# Reshaping a nanobody against a Photobacterium adhesin

The starting design was a 112-residue nanobody that lay across a helix of a Photobacterium adhesin and the strand and loop beside it.

Adhesin target: MYAINNDYYRGEITINTTISGSGVVQGYCWCLSSTSTTITIEIAEDQTIDSESLPLVGYGCSGWIYELPVTFEPDKIEVIIDTAMRLFRENKLIYLPAVTCSCSDL

Starting nanobody: EVQLVESGGGLVQAGGSLRLSCVASGITISDHVMAWYRQPPGNERDWVATILGGYTFYADSVKGRFTVSRDNAKNTLYLQMNSLEPEDTATYYCWDLIYRIWGQGTLVTVSS

Folding the sequences together gives this model.
């Protein structure tokens, strides 16, 4: 586990067999999750949603999403996060409204 | 109108090289996160390489053989493919993360 704290955003990153993380950017909660070939960062628009409820953007909440196809390279994780947060600050991340879905598993 | 147009595909012998181009119009790509994907015949689209600022990332299957680069003056993304193998046969697509758009694709066929 390792902390990031700067004037724009803060968070904690855990690097094991995958990379995960969570934090706050401009009062919005964000999370980071990974697969072997993708890193995903979500930022919840609703500031009452905490990072424990992510990933949820586009399904259970509105917000911004950053999906990056990469391999597992933990030494580059800070540059990946910094780029996502810069794009967020510049209003360049994809915004996904929450989806009301009738196709629940009933 | 935003477009990505791939070119440079063709038929090449195993062990050969090709350089693919992806020309962007209607946007400036200099600071965009962009990627190359490929779709082998009858298969799903697979990730190949990503460029993010000055950093590059590669799928394990192409690492050491392929190089992604960008020429900002020409608003063009490149994929240099060396030591090509028959399993590299696919339609290659460029993708822009910001606009979430795909190009039309360019076919690469590697013969044994």
């Amino acid at each position: 586990m390792y902390a990031i704290n700067n004037d724009y955003y803060r968070g904690e990153i855990t690097i094991n067999t995958t990379i995960s993380g969570s934090g706050v950017v401009q009062g919005y909660c964000w999370c980071l999750s990974s697969t072997s070939t993708t890193i995903t960062i979500e930022i919840a628009e609703d500031q009452t949603i905490d990072s424990e409820s992510l990933p949820l953007v586009g399904y259970g909440c509105s917000g911004w999403i950053y999906e990056l196809p990469v391999t597992f390279e933990p030494d580059k994780i800070e540059v990946i996060i910094d780029t996502a947060m810069r794009l967020f600050r510049e209003n360049k991340l994809i915004y996904l409204p929450a989806v009301t879905c009738s196709c629940s598993d009933l | 109108e935003v477009q990505l147009v791939e070119s440079g595909g063709g038929l090449v012998q195993a062990g050969g090289s090709l350089r693919l181009s992806c020309v962007a119009s209607g946007i400036t790509i200099s600071d965009h996160v962009m990627a190359w994907y490929r779709q082998p015949p009858g298969n799903e689209r697979d990730w190949v390489a990503t460029i993010l600022g000055g950093y590059t990332f590669y799928a394990d299957s192409v690492k050491g053989r392929f190089t992604v680069s960008r020429d900002n003056a020409k608003n063009t993304l490149y994929l240099q493919m060396n030591s090509l193998e028959p399993e590299d046969t696919a339609t290659y697509y460029c993708w822009d993360l910001i606009y979430r758009i795909w190009g039309q694709g360019t076919l690469v066929t590697v013969s044994s």

All structures here were predicted by computer, and all outcomes were calculated from their interfaces rather than measured. Numbering is sequential along each chain and follows no antibody scheme.

The nanobody's CDR2 covered the target helix, with Leu52, Tyr55 and Phe57 spread over target Lys76, Val79, Ile80 and Thr83. Binder Trp47 and Thr50 hydrogen-bonded to the backbone of target Pro69, while binder Val33 and Leu97 rested on target Tyr66 and Leu68. Salt bridges joined binder Asp31 to target Arg86 and Lys92, and binder Arg100 to target Glu67. Each mutant was compared with the template, meaning the best design up to that point.

## Y55V

With Y55V in CDR2, predicted affinity rose. Valine lay against target Lys76 and Val79 just as tyrosine had, suggesting that a compact nonpolar group was enough there. Contacts also shifted elsewhere: binder Asp31 gained a backbone hydrogen bond to target Arg86, while binder Trp47 lost its bond to target Pro69. This mutant became the template.

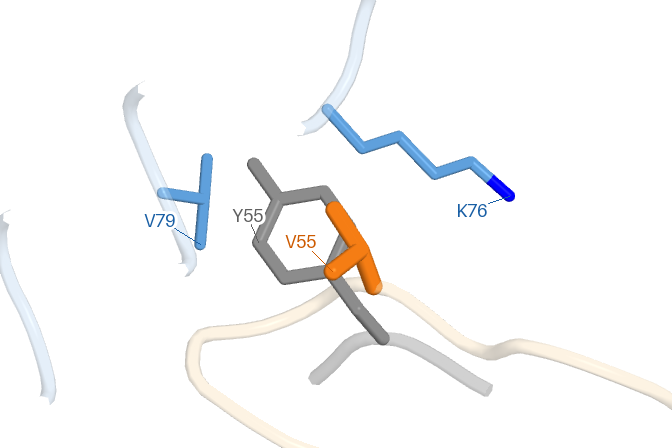
Y55V beside target Lys76 and Val79, with the old side chain gray, the new one orange and target residues blue. Dashes in these pictures mark polar contacts in a single prediction; a bond that most other predictions lack is treated as absent in the text.

## T50I, F57V, Y58S and I98H

The mutant combining T50I, F57V, Y58S and I98H ranked far lower, and could not be placed reliably on the target. It lacked the Thr50 hydroxyl and the Phe57 ring, which had covered target Val70, Glu73, Lys76 and Ile80. Either loss could have mattered, but the four substitutions could not be separated.

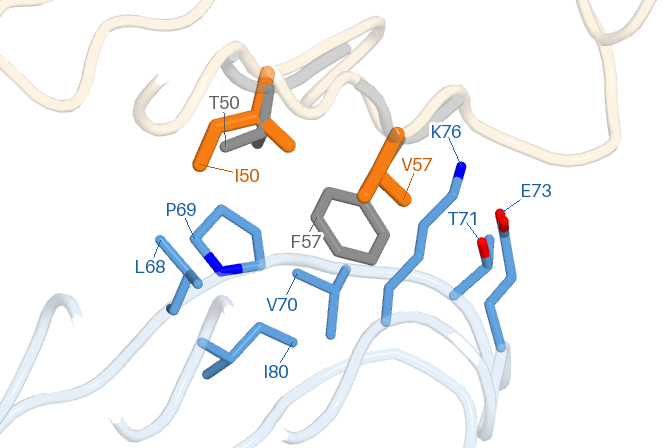
F57V and T50I overlaid on the template's pose, near target Leu68, Pro69, Val70 and Ile80.

## L52D

L52D in CDR2 left predicted affinity about level, and the template stayed. Leucine had touched target Leu68, Val79, Ile80 and Thr83. Aspartate kept only Thr83 but hydrogen-bonded to it, so a polar interaction apparently made up for the lost nonpolar surface.

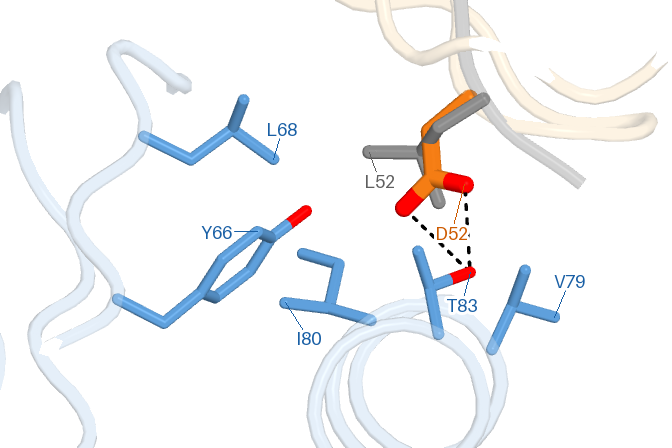
L52D among target Leu68, Val79, Ile80 and Thr83.

## F57W and Y58F

Together, F57W and Y58F in CDR2 were computed to be favorable, and both were carried forward. Tryptophan kept the phenylalanine's partners and extended to target Thr71 and Val79, whereas binder residue 58 only grazed Thr71 before and after. The broader ring at 57 seemed the likelier cause, though neither substitution was tested alone.

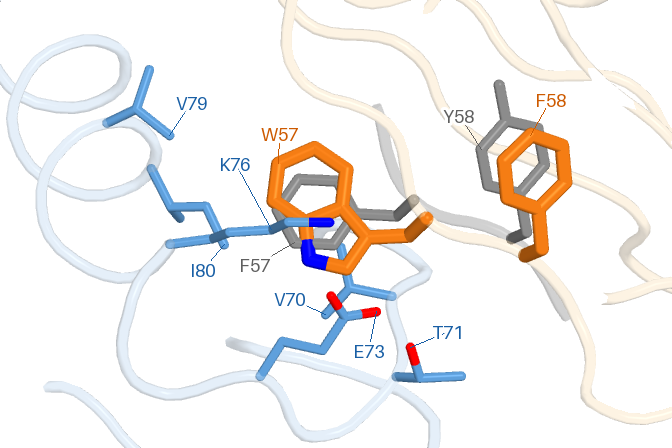
F57W and Y58F with target Val70, Thr71, Glu73, Lys76, Val79 and Ile80.

## D31E, V33Q, T56V and W57Y

Predicted affinity fell sharply with D31E, V33Q, T56V and W57Y. No trustworthy complex emerged to show why. Glutamine put a polar amide where binder Val33 had met target Leu68, and tyrosine brought a hydroxyl to the largely nonpolar seat of binder Trp57. Both were plausible liabilities.

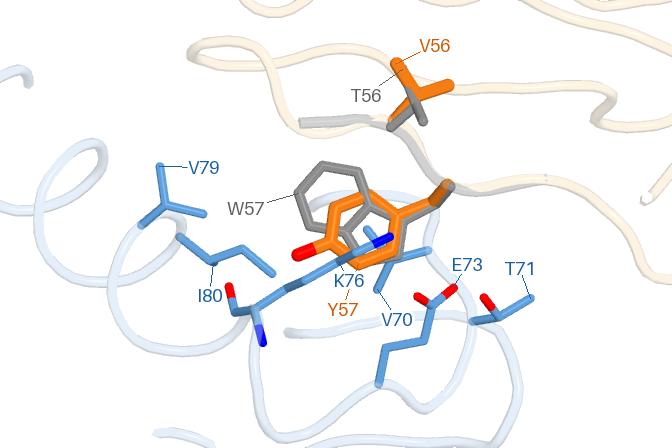
W57Y and T56V superposed on the template's pose, by target Val70, Glu73, Lys76 and Ile80.

## D31G, I98V and R100G

D31G, I98V and R100G were computed to be strongly unfavorable as a set. In CDR1, glycine gave up the salt bridge and backbone hydrogen bond to target Arg86. In CDR3, the shortened residues 98 and 100 no longer held target Leu87 and Ile94. Trimming both loops probably left this end of the interface unsupported.

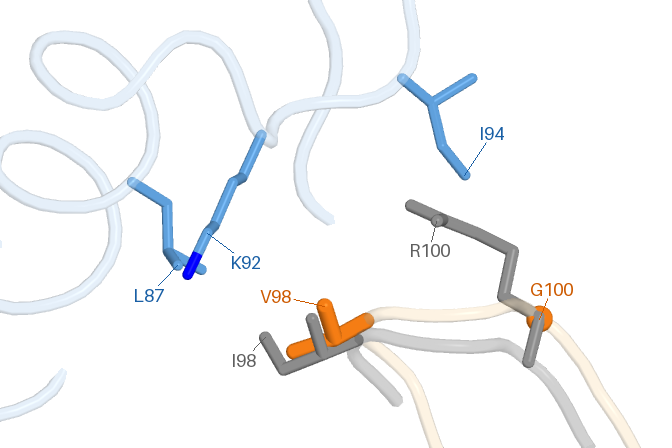
I98V and R100G near target Leu87, Lys92 and Ile94.

## V33I, L52D, W57Y and R100P

A mutant carrying V33I, L52D, W57Y and R100P ranked far below the template, and its placement was uncertain. L52D alone had been neutral, so suspicion fell on the others. Tyrosine again replaced the broad Trp57 ring, and proline may have bent CDR3 where Arg100 had leaned on target Ile94.

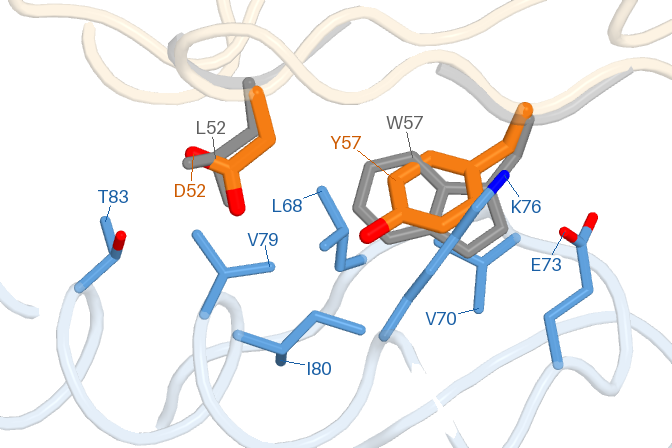
W57Y and L52D set onto the template's pose, with target Val70, Lys76, Ile80 and Thr83.

## T56R and W57Y

Pairing T56R with W57Y made predicted affinity fall steeply, leaving no dependable binding mode. Binder Thr56 had engaged target Lys76 through a backbone hydrogen bond, which arginine could in principle keep, though with a positive charge near the lysine. The recurrence of W57Y made it a suspect too.

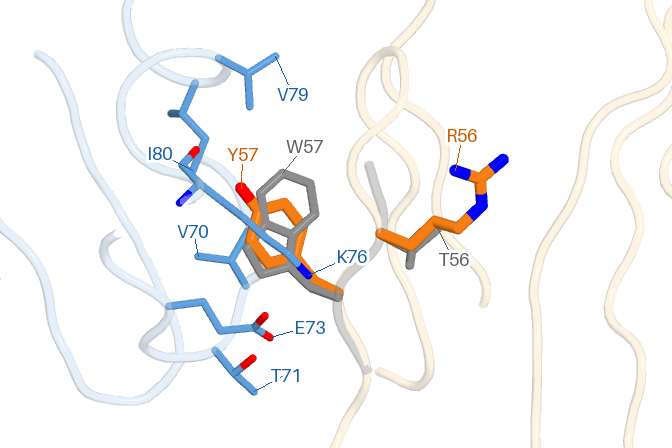
W57Y and T56R overlaid on the template's pose, beside target Glu73, Lys76 and Val79.

## D31Y and T50I

The D31Y and T50I pair ranked much lower, with no reliable model of the complex. Tyrosine removed the charge that had paired with target Arg86, and isoleucine had no hydroxyl to offer the backbone of target Pro69. Two separate polar attachments were probably lost together.

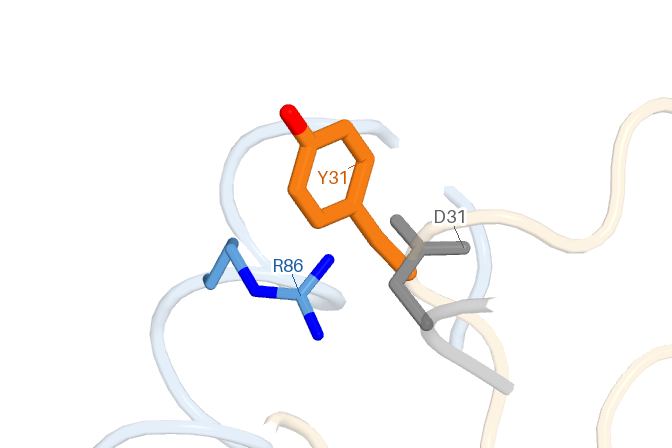
D31Y next to target Arg86.

## T50A, L52V, W57Y and R100A

Combining T50A, L52V, W57Y and R100A was computed to be highly unfavorable. The nanobody's position was unresolved, but every substitution shrank a contacting side chain. That presumably thinned the interface along the target's Leu68–Pro69 strand, on the helix and at Ile94 all at once.

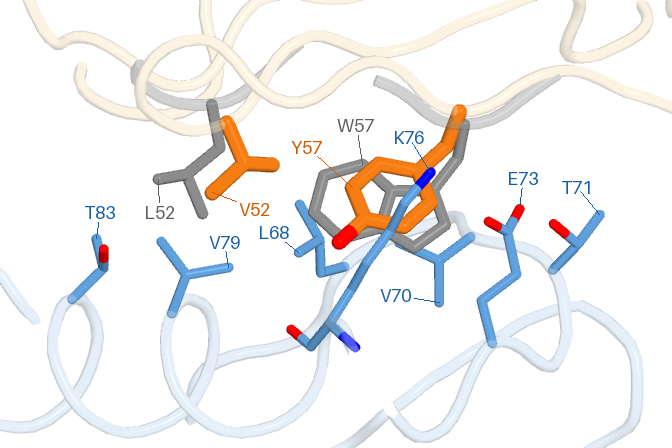
W57Y and L52V superposed on the template's pose, near target Leu68, Val70, Val79 and Thr83.

## L52F, T56I and I98M

With L52F, T56I and I98M, predicted affinity fell a long way. Phenylalanine may have crowded the helix around target Ile80 and Thr83, and flexible methionine may have fitted target Leu87 less well than isoleucine. Without a credible pose, these remained guesses.

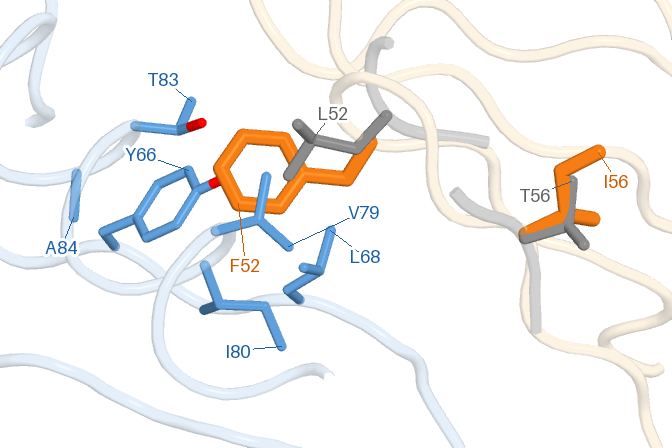
L52F and T56I set onto the template's pose, by target Leu68, Ile80, Thr83 and Ala84.

## D31E, V33P and R100L

The mutant with D31E, V33P and R100L ranked higher and became the template. In CDR1, Pro33 reached target Tyr66 as well as Leu68, while Glu31 kept the backbone hydrogen bond to target Arg86 without the salt bridge. Binder Leu100 took over the contact with target Ile94. Proline sits well against aromatic rings and can stiffen a loop, which may have helped, but its share was not isolated.

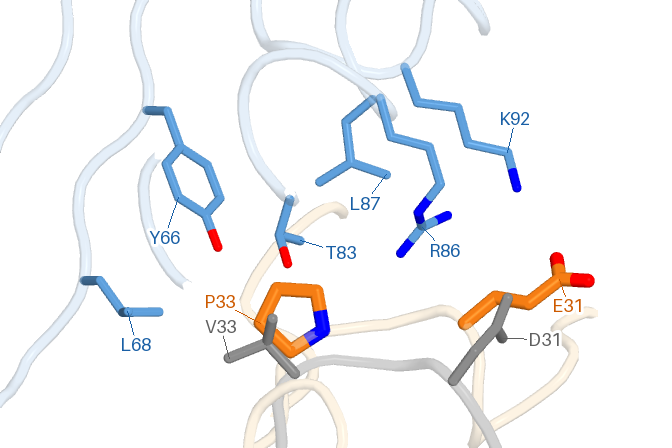
V33P and D31E with target Tyr66, Leu68 and Arg86.

## E31D, P33V and L52D

E31D, P33V and L52D together ranked about even with the template and were not kept. Binder Val33 only brushed target Tyr66 and Leu68, where proline had sat snugly, and binder Asp31 preserved the backbone bond to target Arg86. Binder Asp52 exchanged contact with target Ile80 for Val79 and again hydrogen-bonded to Thr83. Gains and losses may have cancelled.

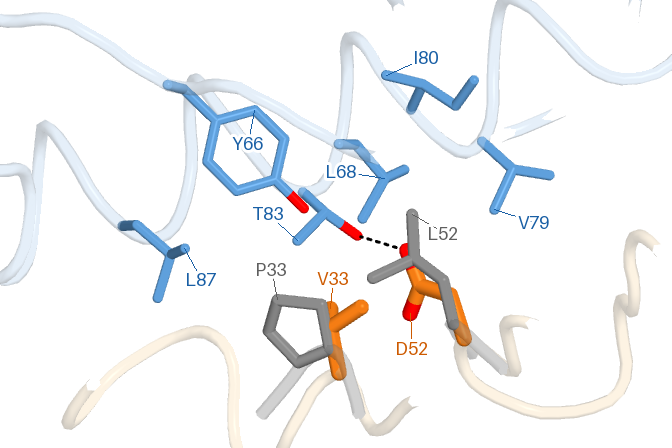
L52D and P33V among target Tyr66, Leu68, Val79 and Thr83.

## E31D, L52D, L97I and L100R

Predicted affinity rose with E31D, L52D, L97I and L100R, and all four entered the template. In CDR3, Ile97 spanned target Tyr66, Leu68 and Pro69, where leucine had met only Pro69, and the restored Arg100 formed a salt bridge with target Glu67. Binder Asp52 hydrogen-bonded to target Thr83, and binder Asp31 kept its backbone bond. Since E31D and L52D had just appeared in a neutral mutant, the CDR3 pair was a plausible source of the gain, although this mutant also retained Pro33.

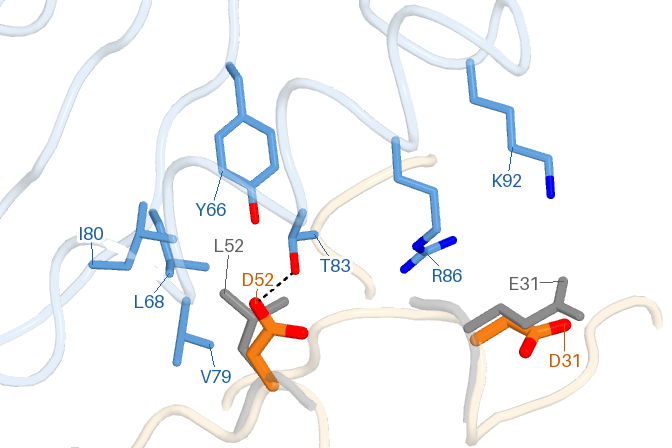
L52D and E31D near target Ile80, Thr83, Arg86 and Lys92.

## P33L, D52F, I98V and R100W

The set P33L, D52F, I98V and R100W was computed to be very unfavorable, and gave no convincing complex. The aromatic replacements could not reproduce the aspartate's hydrogen bond to target Thr83 or the arginine's salt bridge to target Glu67. Their bulk may also have been hard to accommodate.

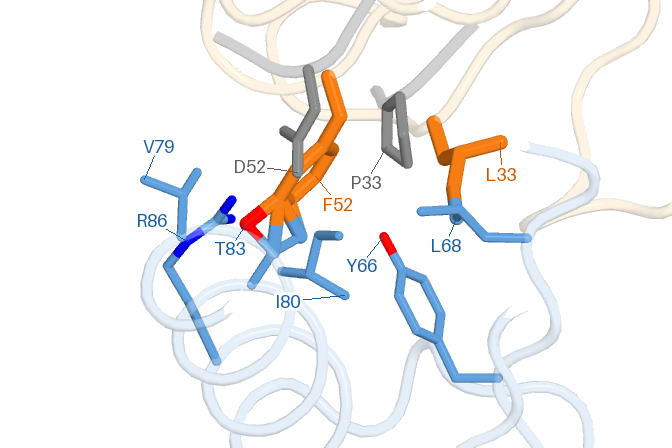
D52F and P33L with target Tyr66, Leu68, Ile80 and Thr83.

## W57E

On its own, W57E ranked far lower, and the nanobody had no well-defined pose. Tryptophan had covered target Val70 and Ile80 and lain alongside Glu73 and Lys76. Glutamate offered much less nonpolar surface and probably put a negative charge close to target Glu73.

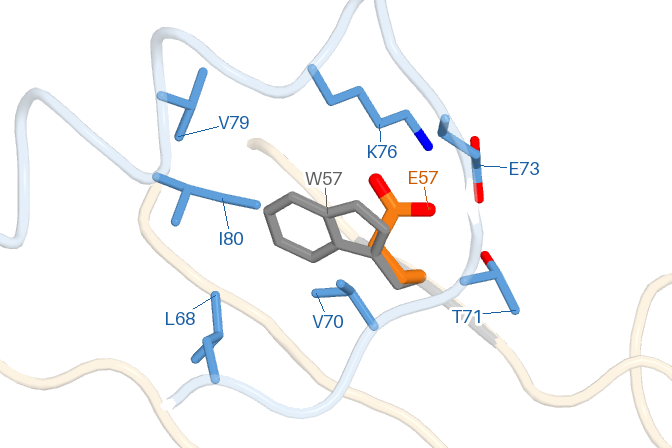
W57E overlaid on the template's pose, among target Val70, Glu73, Lys76 and Ile80.

## T50I

The single substitution T50I caused a large fall in predicted affinity. Isoleucine still touched target Pro69, but the hydrogen bond to its backbone and the contact with target Leu68 were gone. Binder Trp47 also lost target Thr71, and binder Ile97 lost target Pro69. The threonine hydroxyl therefore seemed to hold this region in register, which could also help explain the earlier mutants at position 50.

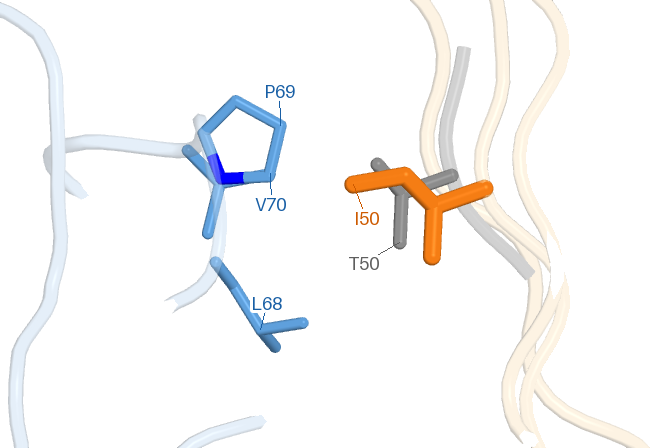
T50I beside target Leu68, Pro69 and Val70.

## P33F and R100I

P33F with R100I ranked far beneath the template, and its pose could not be trusted. Phenylalanine may have been too large for the proline's place between target Tyr66 and Thr83. Isoleucine could not pair with target Glu67, but leucine had been tolerated at 100, making P33F the stronger suspect.

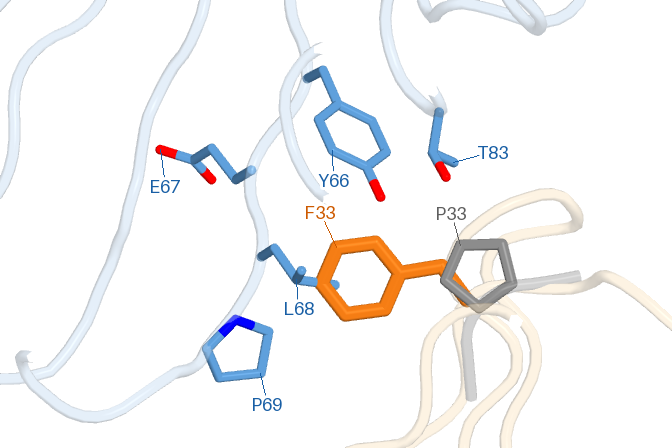
P33F superposed on the template's pose, near target Tyr66, Leu68 and Thr83.

## The best design: V33P, L52D, Y55V, F57W, Y58F and L97I

The best design overall was the template produced by E31D, L52D, L97I and L100R. It ranked far higher than the start and had a confidently predicted interface. Positions 31 and 100 had returned to their original residues, leaving six net substitutions.

Final nanobody: EVQLVESGGGLVQAGGSLRLSCVASGITISDHPMAWYRQPPGNERDWVATIDGGVTWFADSVKGRFTVSRDNAKNTLYLQMNSLEPEDTATYYCWDIIYRIWGQGTLVTVSS

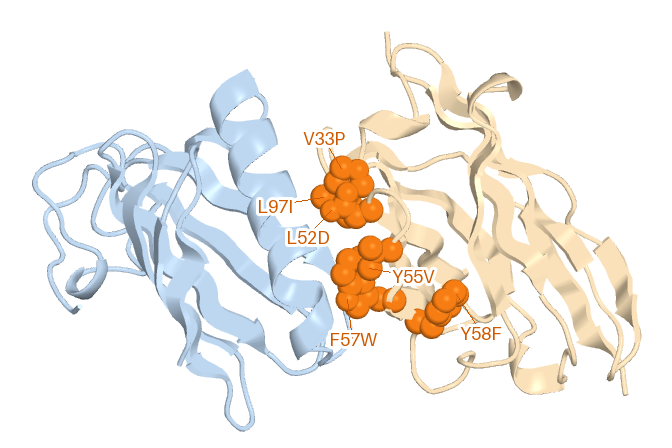
The whole final complex, with the target pale blue, the binder pale orange and side chains that differ from the start as orange spheres.

## What this adhesin wanted from a binder

The predictions favored an interface built on two CDR2 residues: a threonine at 50 to hydrogen-bond with the backbone of target Pro69, and a broad aromatic at 57 over target Val70 and Ile80. Phenylalanine served at 57, and the higher-ranked designs carried tryptophan. Framework Trp47 lay nearby along the target's Pro69–Thr71 stretch.

Around these, the models preferred compact side chains: valine at 55 against the helix and, as parts of combinations, proline at 33 and isoleucine at 97 against target Tyr66. Position 52 accepted either leucine or an aspartate bonded to target Thr83. Toward the edge, the favored designs kept an acidic residue at 31 near target Arg86, isoleucine at 98 on target Leu87, and arginine or leucine at 100 on target Ile94.

The clearest things to avoid, by these predictions, were isoleucine at 50 and glutamate at 57. Tyrosine at 57, phenylalanine at 33 or 52, very small residues at 100, and replacements of Thr56 or Ile98 appeared only in mutants that ranked far lower, but always alongside other substitutions, so the case against each was less certain.